User: What stands out at this site on the EthD domain-containing protein from Pleosporales, and what are the starting sequences?

Advisor: A histidine, which meets both a strand and a helix of the binder and lies between two largely hydrophobic patches.

Target: MAATPATKYPVVLVTVATRKEGVTRAEFYKHNETYYAPLLEQKAGKVHPLAWNRLYHVDESEAPIGLSRVLIGSDSADDVFDWDCKGEMVFADELHLQQFITFMHSEEALVVLAEEEKFADPTKTKLLVMKRGGCEIGL

Starting binder, an 83-residue minibinder: MSDKVLEKPLGFPAFVFVKDKNGKPFYLVGNFVVKSRKELEEKLLKALEELIKKHPDVDRKQAEENIEKNLNFFELRVRQREQ

That residue is the target's His105. On one side, the binder's two strands cover the target's Ile101 and Leu127; on the other, its second helix lies against the target's Leu110 and Leu113. The structures and binding effects here all come from prediction, so they are plausible estimates rather than measurements.

User: What does V33L do to the starting design?

Advisor: It is predicted to be damaging. The binder's Val33, on the second strand, rests against the target's Thr123, and with leucine the complex has no reliable placement. Leucine is longer and lacks the beta branching that suits strands, so either fit or strand stability may suffer. The starting design remains the current lead.

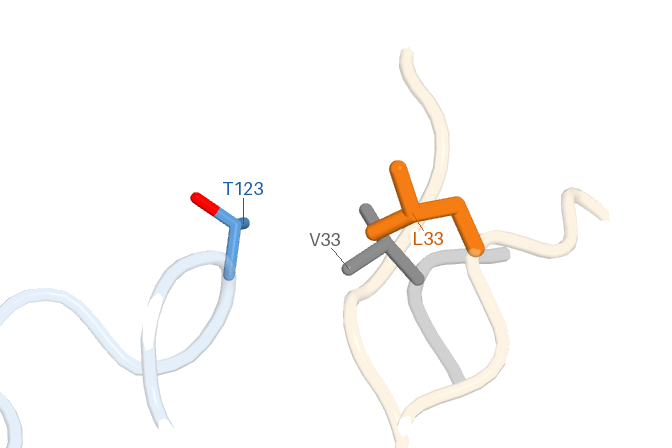
V33L beside the target's Thr123, with the old side chain gray, the new one orange and target residues blue. Throughout, dashed lines are the polar contacts of just the one model drawn; the description keeps to bonds found in a majority of the models.

User: And G11E with P25L?

Advisor: This mutant is predicted to bind far more weakly, and is dropped. The binder's Gly11, on the first strand, only grazes the target's Pro122 and Thr123, while its Pro25, on the second, grazes the target's Glu94. No dependable arrangement emerges after the edits. Glutamate may crowd a spot that glycine leaves open, but the leucine could also be responsible.

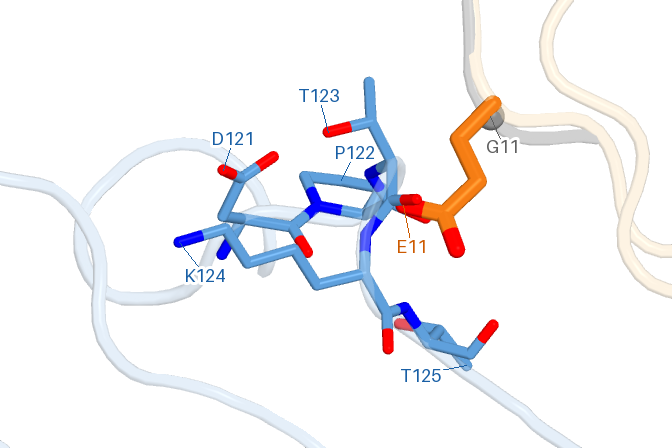
G11E, laid onto the earlier design's pose, near the target's Asp121 to Thr125.

User: What about G11I, F15Y and F73V together?

Advisor: The modelled interface deteriorates sharply. In the current lead, the binder's Phe15, on the first strand, touches the target's Leu13, Ile101 and Leu127. Its Phe73, on the second helix, spans the target's His105, Ser106, Leu110 and Leu113. The mutant's position is too uncertain to read contacts from. A hydroxyl in a greasy patch, a lost ring and added bulk at Gly11 are all possible causes.

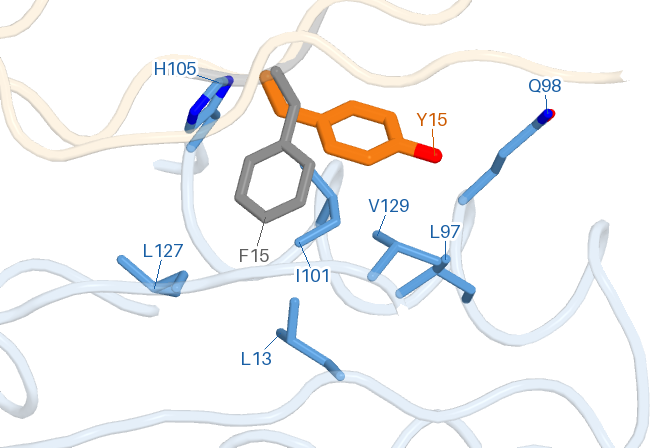
F15Y among the target's Leu13, Ile101, His105 and Leu127.

User: How do F15W, N31Q and Q80M fare?

Advisor: They are predicted to be tolerated, with no real gain, so none is kept. Trp15 still touches the target's Ile101, but trades Leu13 and Leu127 for Leu97 and Val129. On the second strand, Asn31 hydrogen-bonds to the target backbone at Pro122 and Thr125; glutamine keeps only the first bond, while leaning on Thr125 and Leu127. On the second helix, Met80 stays against the target's Leu110 but loses the backbone hydrogen bond of Gln80. The binder's Leu76 also settles onto Glu107 and Leu110, and its Pro13 leaves Leu127. Gains and losses seem to cancel.

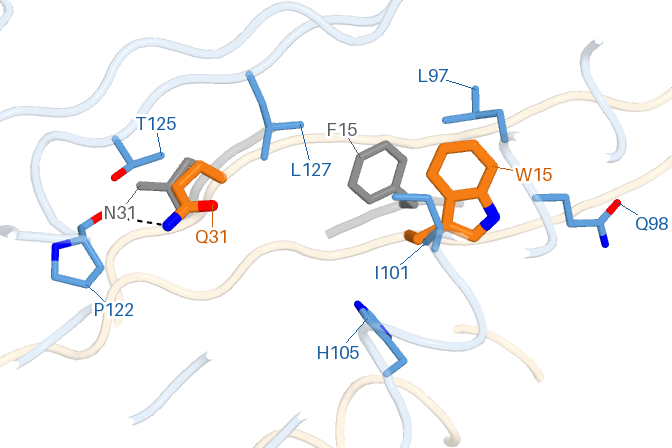
F15W and N31Q with the target's Leu97, Ile101, Pro122, Thr125 and Leu127.

User: What happens with F15V and F73H?

Advisor: The pair is predicted to be severely damaging, and the binder finds no convincing seat. Valine probably cannot fill the space between the target's Ile101 and Leu127, and histidine offers a smaller, more polar ring to its Leu110 and Leu113. Their separate shares are unknown.

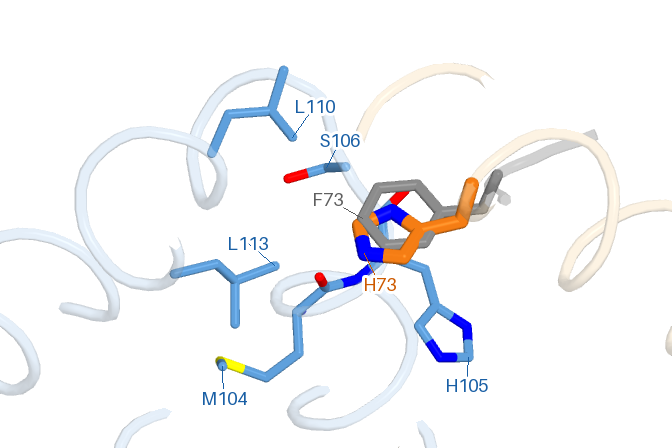
F73H beside the target's His105, Ser106, Leu110 and Leu113.

User: And F73L alone?

Advisor: It is predicted to bind more weakly, so Phe73 stays. The phenyl ring's contacts from the target's His105 to Leu113 give way to an uncertain placement. Leucine is hydrophobic too, which suggests that this spot needs the ring's size and flat shape as well.

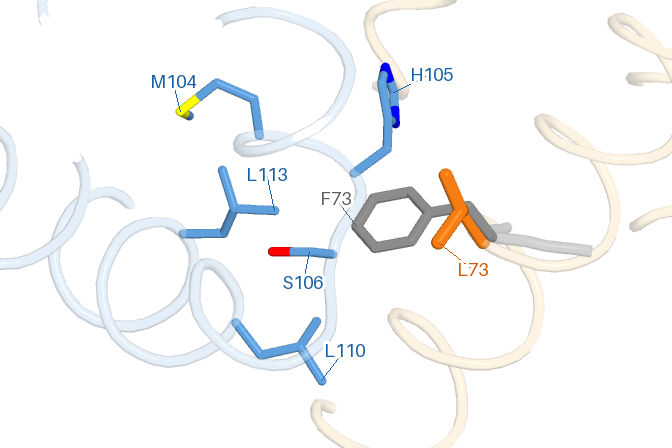
F73L beside the target's Met104, His105, Leu110 and Leu113.

User: What does P25Q do?

Advisor: The modelled interface is about as good as before. Where proline only brushed the target's Glu94, glutamine hydrogen-bonds to its Gln98. A bond at the rim may be worth little because water serves both amides equally well. The edit is not retained.

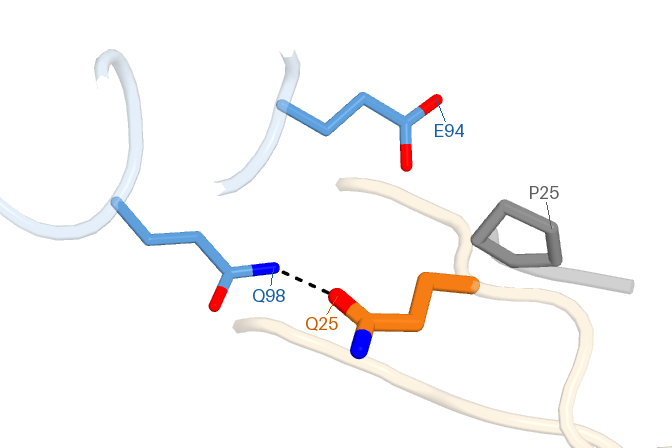
P25Q near the target's Glu94 and Gln98.

User: How about P13N with V33I?

Advisor: Weaker binding is predicted. The binder's Pro13, on the first strand, makes a backbone hydrogen bond to the target's His105 and touches Leu127, while Val33 meets Thr123. Neither contact can be trusted in the mutant. Isoleucine keeps beta branching but, like leucine, adds a carbon, so space at position 33 may be tight. This pair alone cannot settle that.

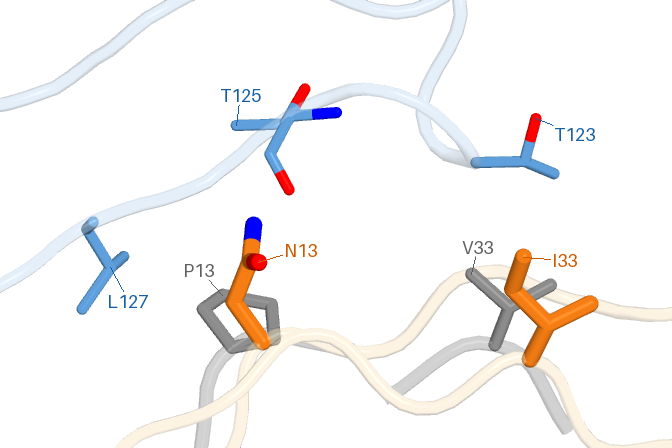
P13N and V33I with the target's Thr123, Thr125 and Leu127.

User: And L76K?

Advisor: It is predicted to be tolerated, ranking level with the starting design, which is still the current lead. Leu76, on the binder's second helix, hardly reaches the target's Glu107. Lysine lies along it and forms a salt bridge, but exposed charge pairs often yield little once the cost of shedding water is paid.

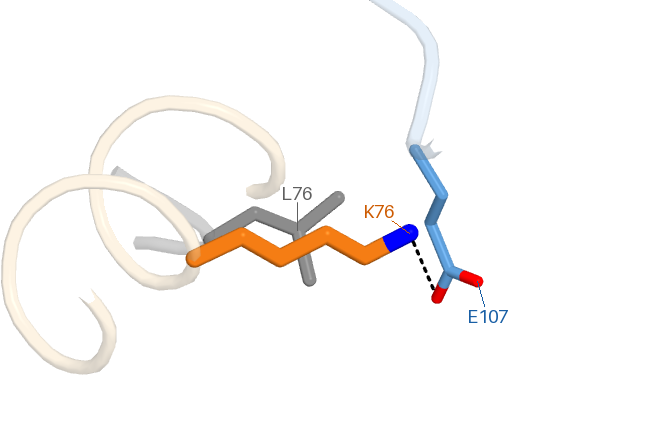
L76K beside the target's Glu107.

User: What comes of G30E and R77W?

Advisor: The modelled interface improves greatly, and this mutant becomes the current lead. Arg77, on the second helix, touched the target's Leu113 and formed a salt bridge with Glu117. Tryptophan gives up that bridge and covers both Leu110 and Leu113. The binder's Leu76 now meets Glu107 and Leu110, and its Phe12 meets His105. Glu30, on the second strand, only skims the target's Leu127, as glycine did. Burying the two leucines is a likely explanation, though replacing a glycine could also steady the strand.

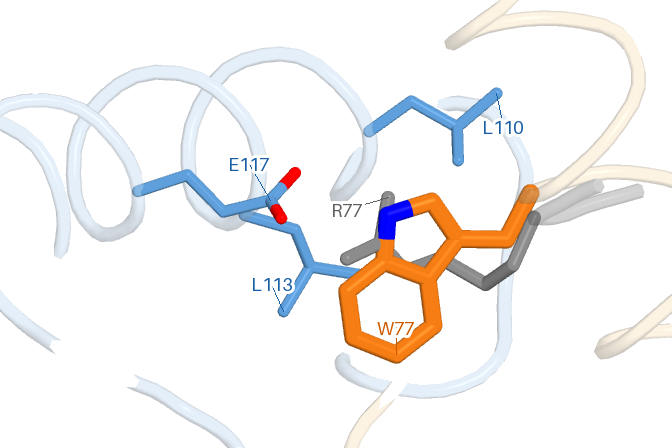
R77W with the target's Leu110, Leu113 and Glu117.

User: On that background, what about F17D, P25Q and L76V?

Advisor: They are predicted to be highly damaging, and are discarded. Phe17, on the binder's first strand, lay against the target's Gln98; now Asp17 and Gln25 both hydrogen-bond to it. Val76 keeps the target's Leu110 but loses Glu107. Since P25Q was neutral earlier, suspicion falls on the shorter side chain at 76 or on a charge replacing hydrophobic cover at 17.

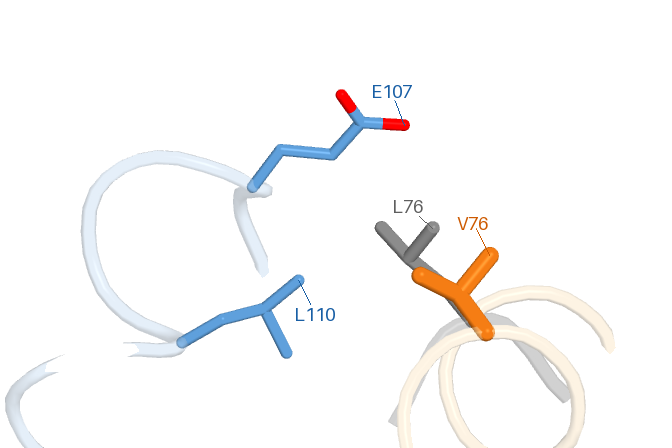
L76V near the target's Glu107 and Leu110.

User: What does P13N do by itself?

Advisor: It is predicted to be advantageous, and joins the current lead. Asn13 keeps proline's backbone bond to the target's His105 and its contact with Leu127. Elsewhere, the binder's Trp77 extends to Ala114 and Glu117, while its Asn31 loses the bond to Thr125. The local contacts do not explain the gain; the binder may settle a little differently. This points toward V33I as the earlier pair's problem, although the background has changed.

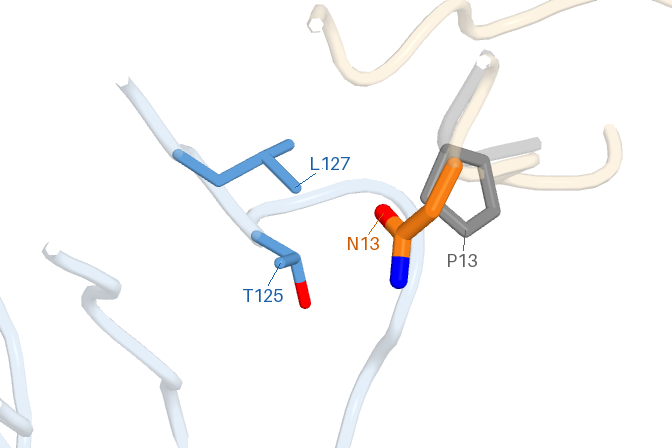
P13N near the target's Thr125 and Leu127.

User: And F17I with L76K?

Advisor: The mutant is predicted to bind more tightly, so both edits carry forward. Ile17 keeps the target's Gln98 and adds Ile101, and its branched shape suits a strand. Lys76 keeps leucine's contacts with Glu107 and Leu110 and adds a salt bridge to the former. The binder's Phe15 also gains Met104, its Asn70 gains His105 and its Tyr27 recovers a hydrogen bond to Glu94, as Pro25 eases off that residue. L76K was neutral in another background, so the credit cannot be divided with certainty.

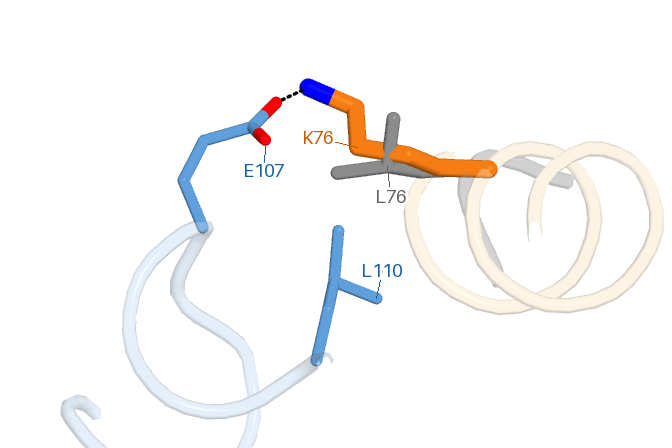
L76K with the target's Glu107 and Leu110.

User: What about N13A?

Advisor: The modelled interface deteriorates badly, and Asn13 stays. Its contacts with the target's His105 and Leu127 give way to an unresolved placement. Alanine could make the same backbone bond, so the side chain seems to matter. Proline and asparagine may both fill space or favor a backbone shape that alanine does not.

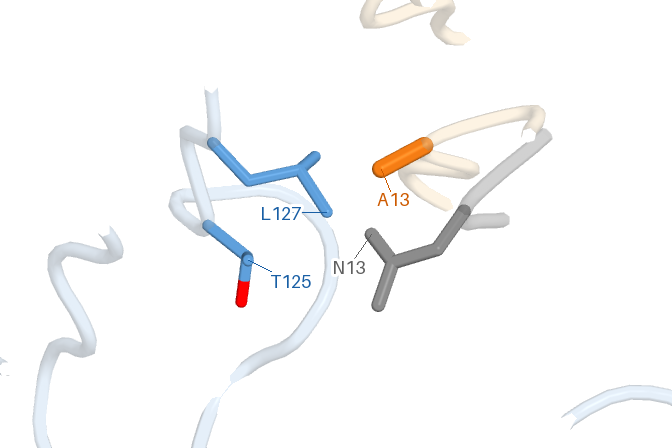
N13A, laid onto the earlier design's pose, near the target's Thr125 and Leu127.

User: How do G11S and K76I fare?

Advisor: Much weaker binding is predicted, with no trustworthy arrangement, so the current lead stands. Isoleucine cannot keep Lys76's salt bridge to the target's Glu107, but leucine managed without it, so beta branching in a helix may matter more. Serine might also crowd the target's Pro122 and Thr123, which Gly11 just brushes. Neither edit is isolated.

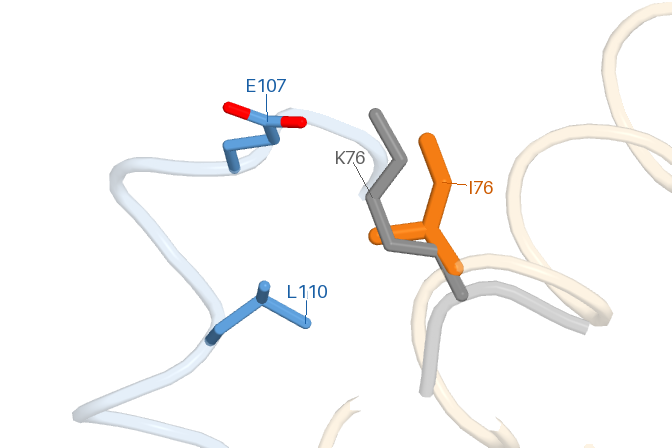
K76I beside the target's Glu107 and Leu110.

User: And P25Y, N70A and Q80L?

Advisor: Together they are predicted to be advantageous, giving a new current lead. Tyr25 rests on the target's Gln98, which proline hardly reached. Leu80 sits against the target's Leu110, which Gln80 by now only grazed. Ala70, on the second helix, gives up most of asparagine's contact with His105. Added cover at both edges plausibly helps, as might alanine's preference for helices.

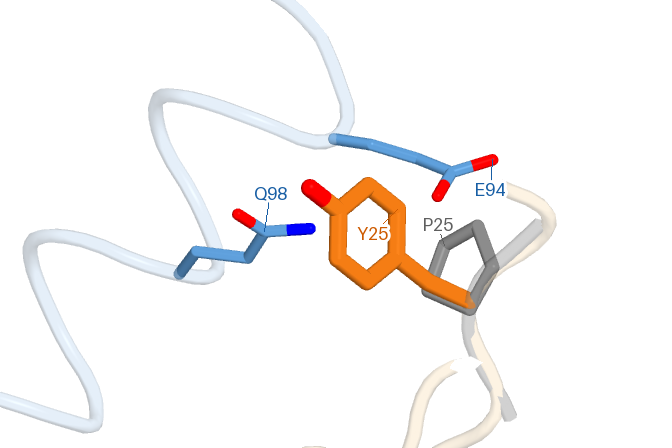
P25Y near the target's Glu94 and Gln98.

User: Which design is best overall?

Advisor: That last mutant, carrying P13N, F17I, P25Y, G30E, N70A, L76K, R77W and Q80L. Its interface is confidently modelled, and it is predicted to bind far more tightly than the start.

Final binder: MSDKVLEKPLGFNAFVIVKDKNGKYFYLVENFVVKSRKELEEKLLKALEELIKKHPDVDRKQAEENIEKALNFFEKWVRLREQ

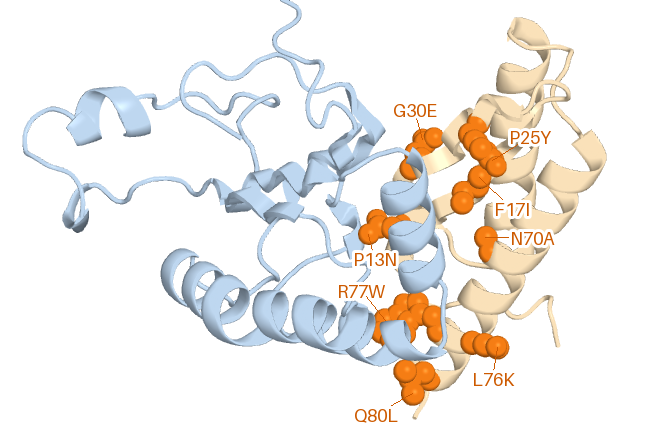
The final complex, with the target pale blue, the binder pale orange and side chains that differ from the start as orange spheres.

User: So what does this target want from a binder?

Advisor: The predictions favor hydrophobic cover on both sides of the target's His105. On the binder's helix, that means Phe73 against His105 and the target's Leu110 and Leu113, with Trp77 and Leu80 extending the cover. Lys76 and Arg81 pair with the target's Glu107 and Glu117 at the rim.

On the binder's strands, they favor a large aromatic at 15 and a hydrophobe such as isoleucine at 17, both over the target's Ile101. Asn13 holds His105 through the backbone, Asn31 bonds to the backbone of Pro122, and Val29 covers Leu127 and Val129. Tyr25 and Tyr27 meet the target's Gln98, with Tyr27 also bonding to Glu94.

They disfavor leucine at binder position 73, alanine at 13 and enlarging Val33. Replacing Gly11, shrinking Phe15, and placing aspartate at 17 or a beta-branched residue at 76 also look risky, though these appear only alongside other edits. An extra polar contact at the rim, on its own, is predicted to add little.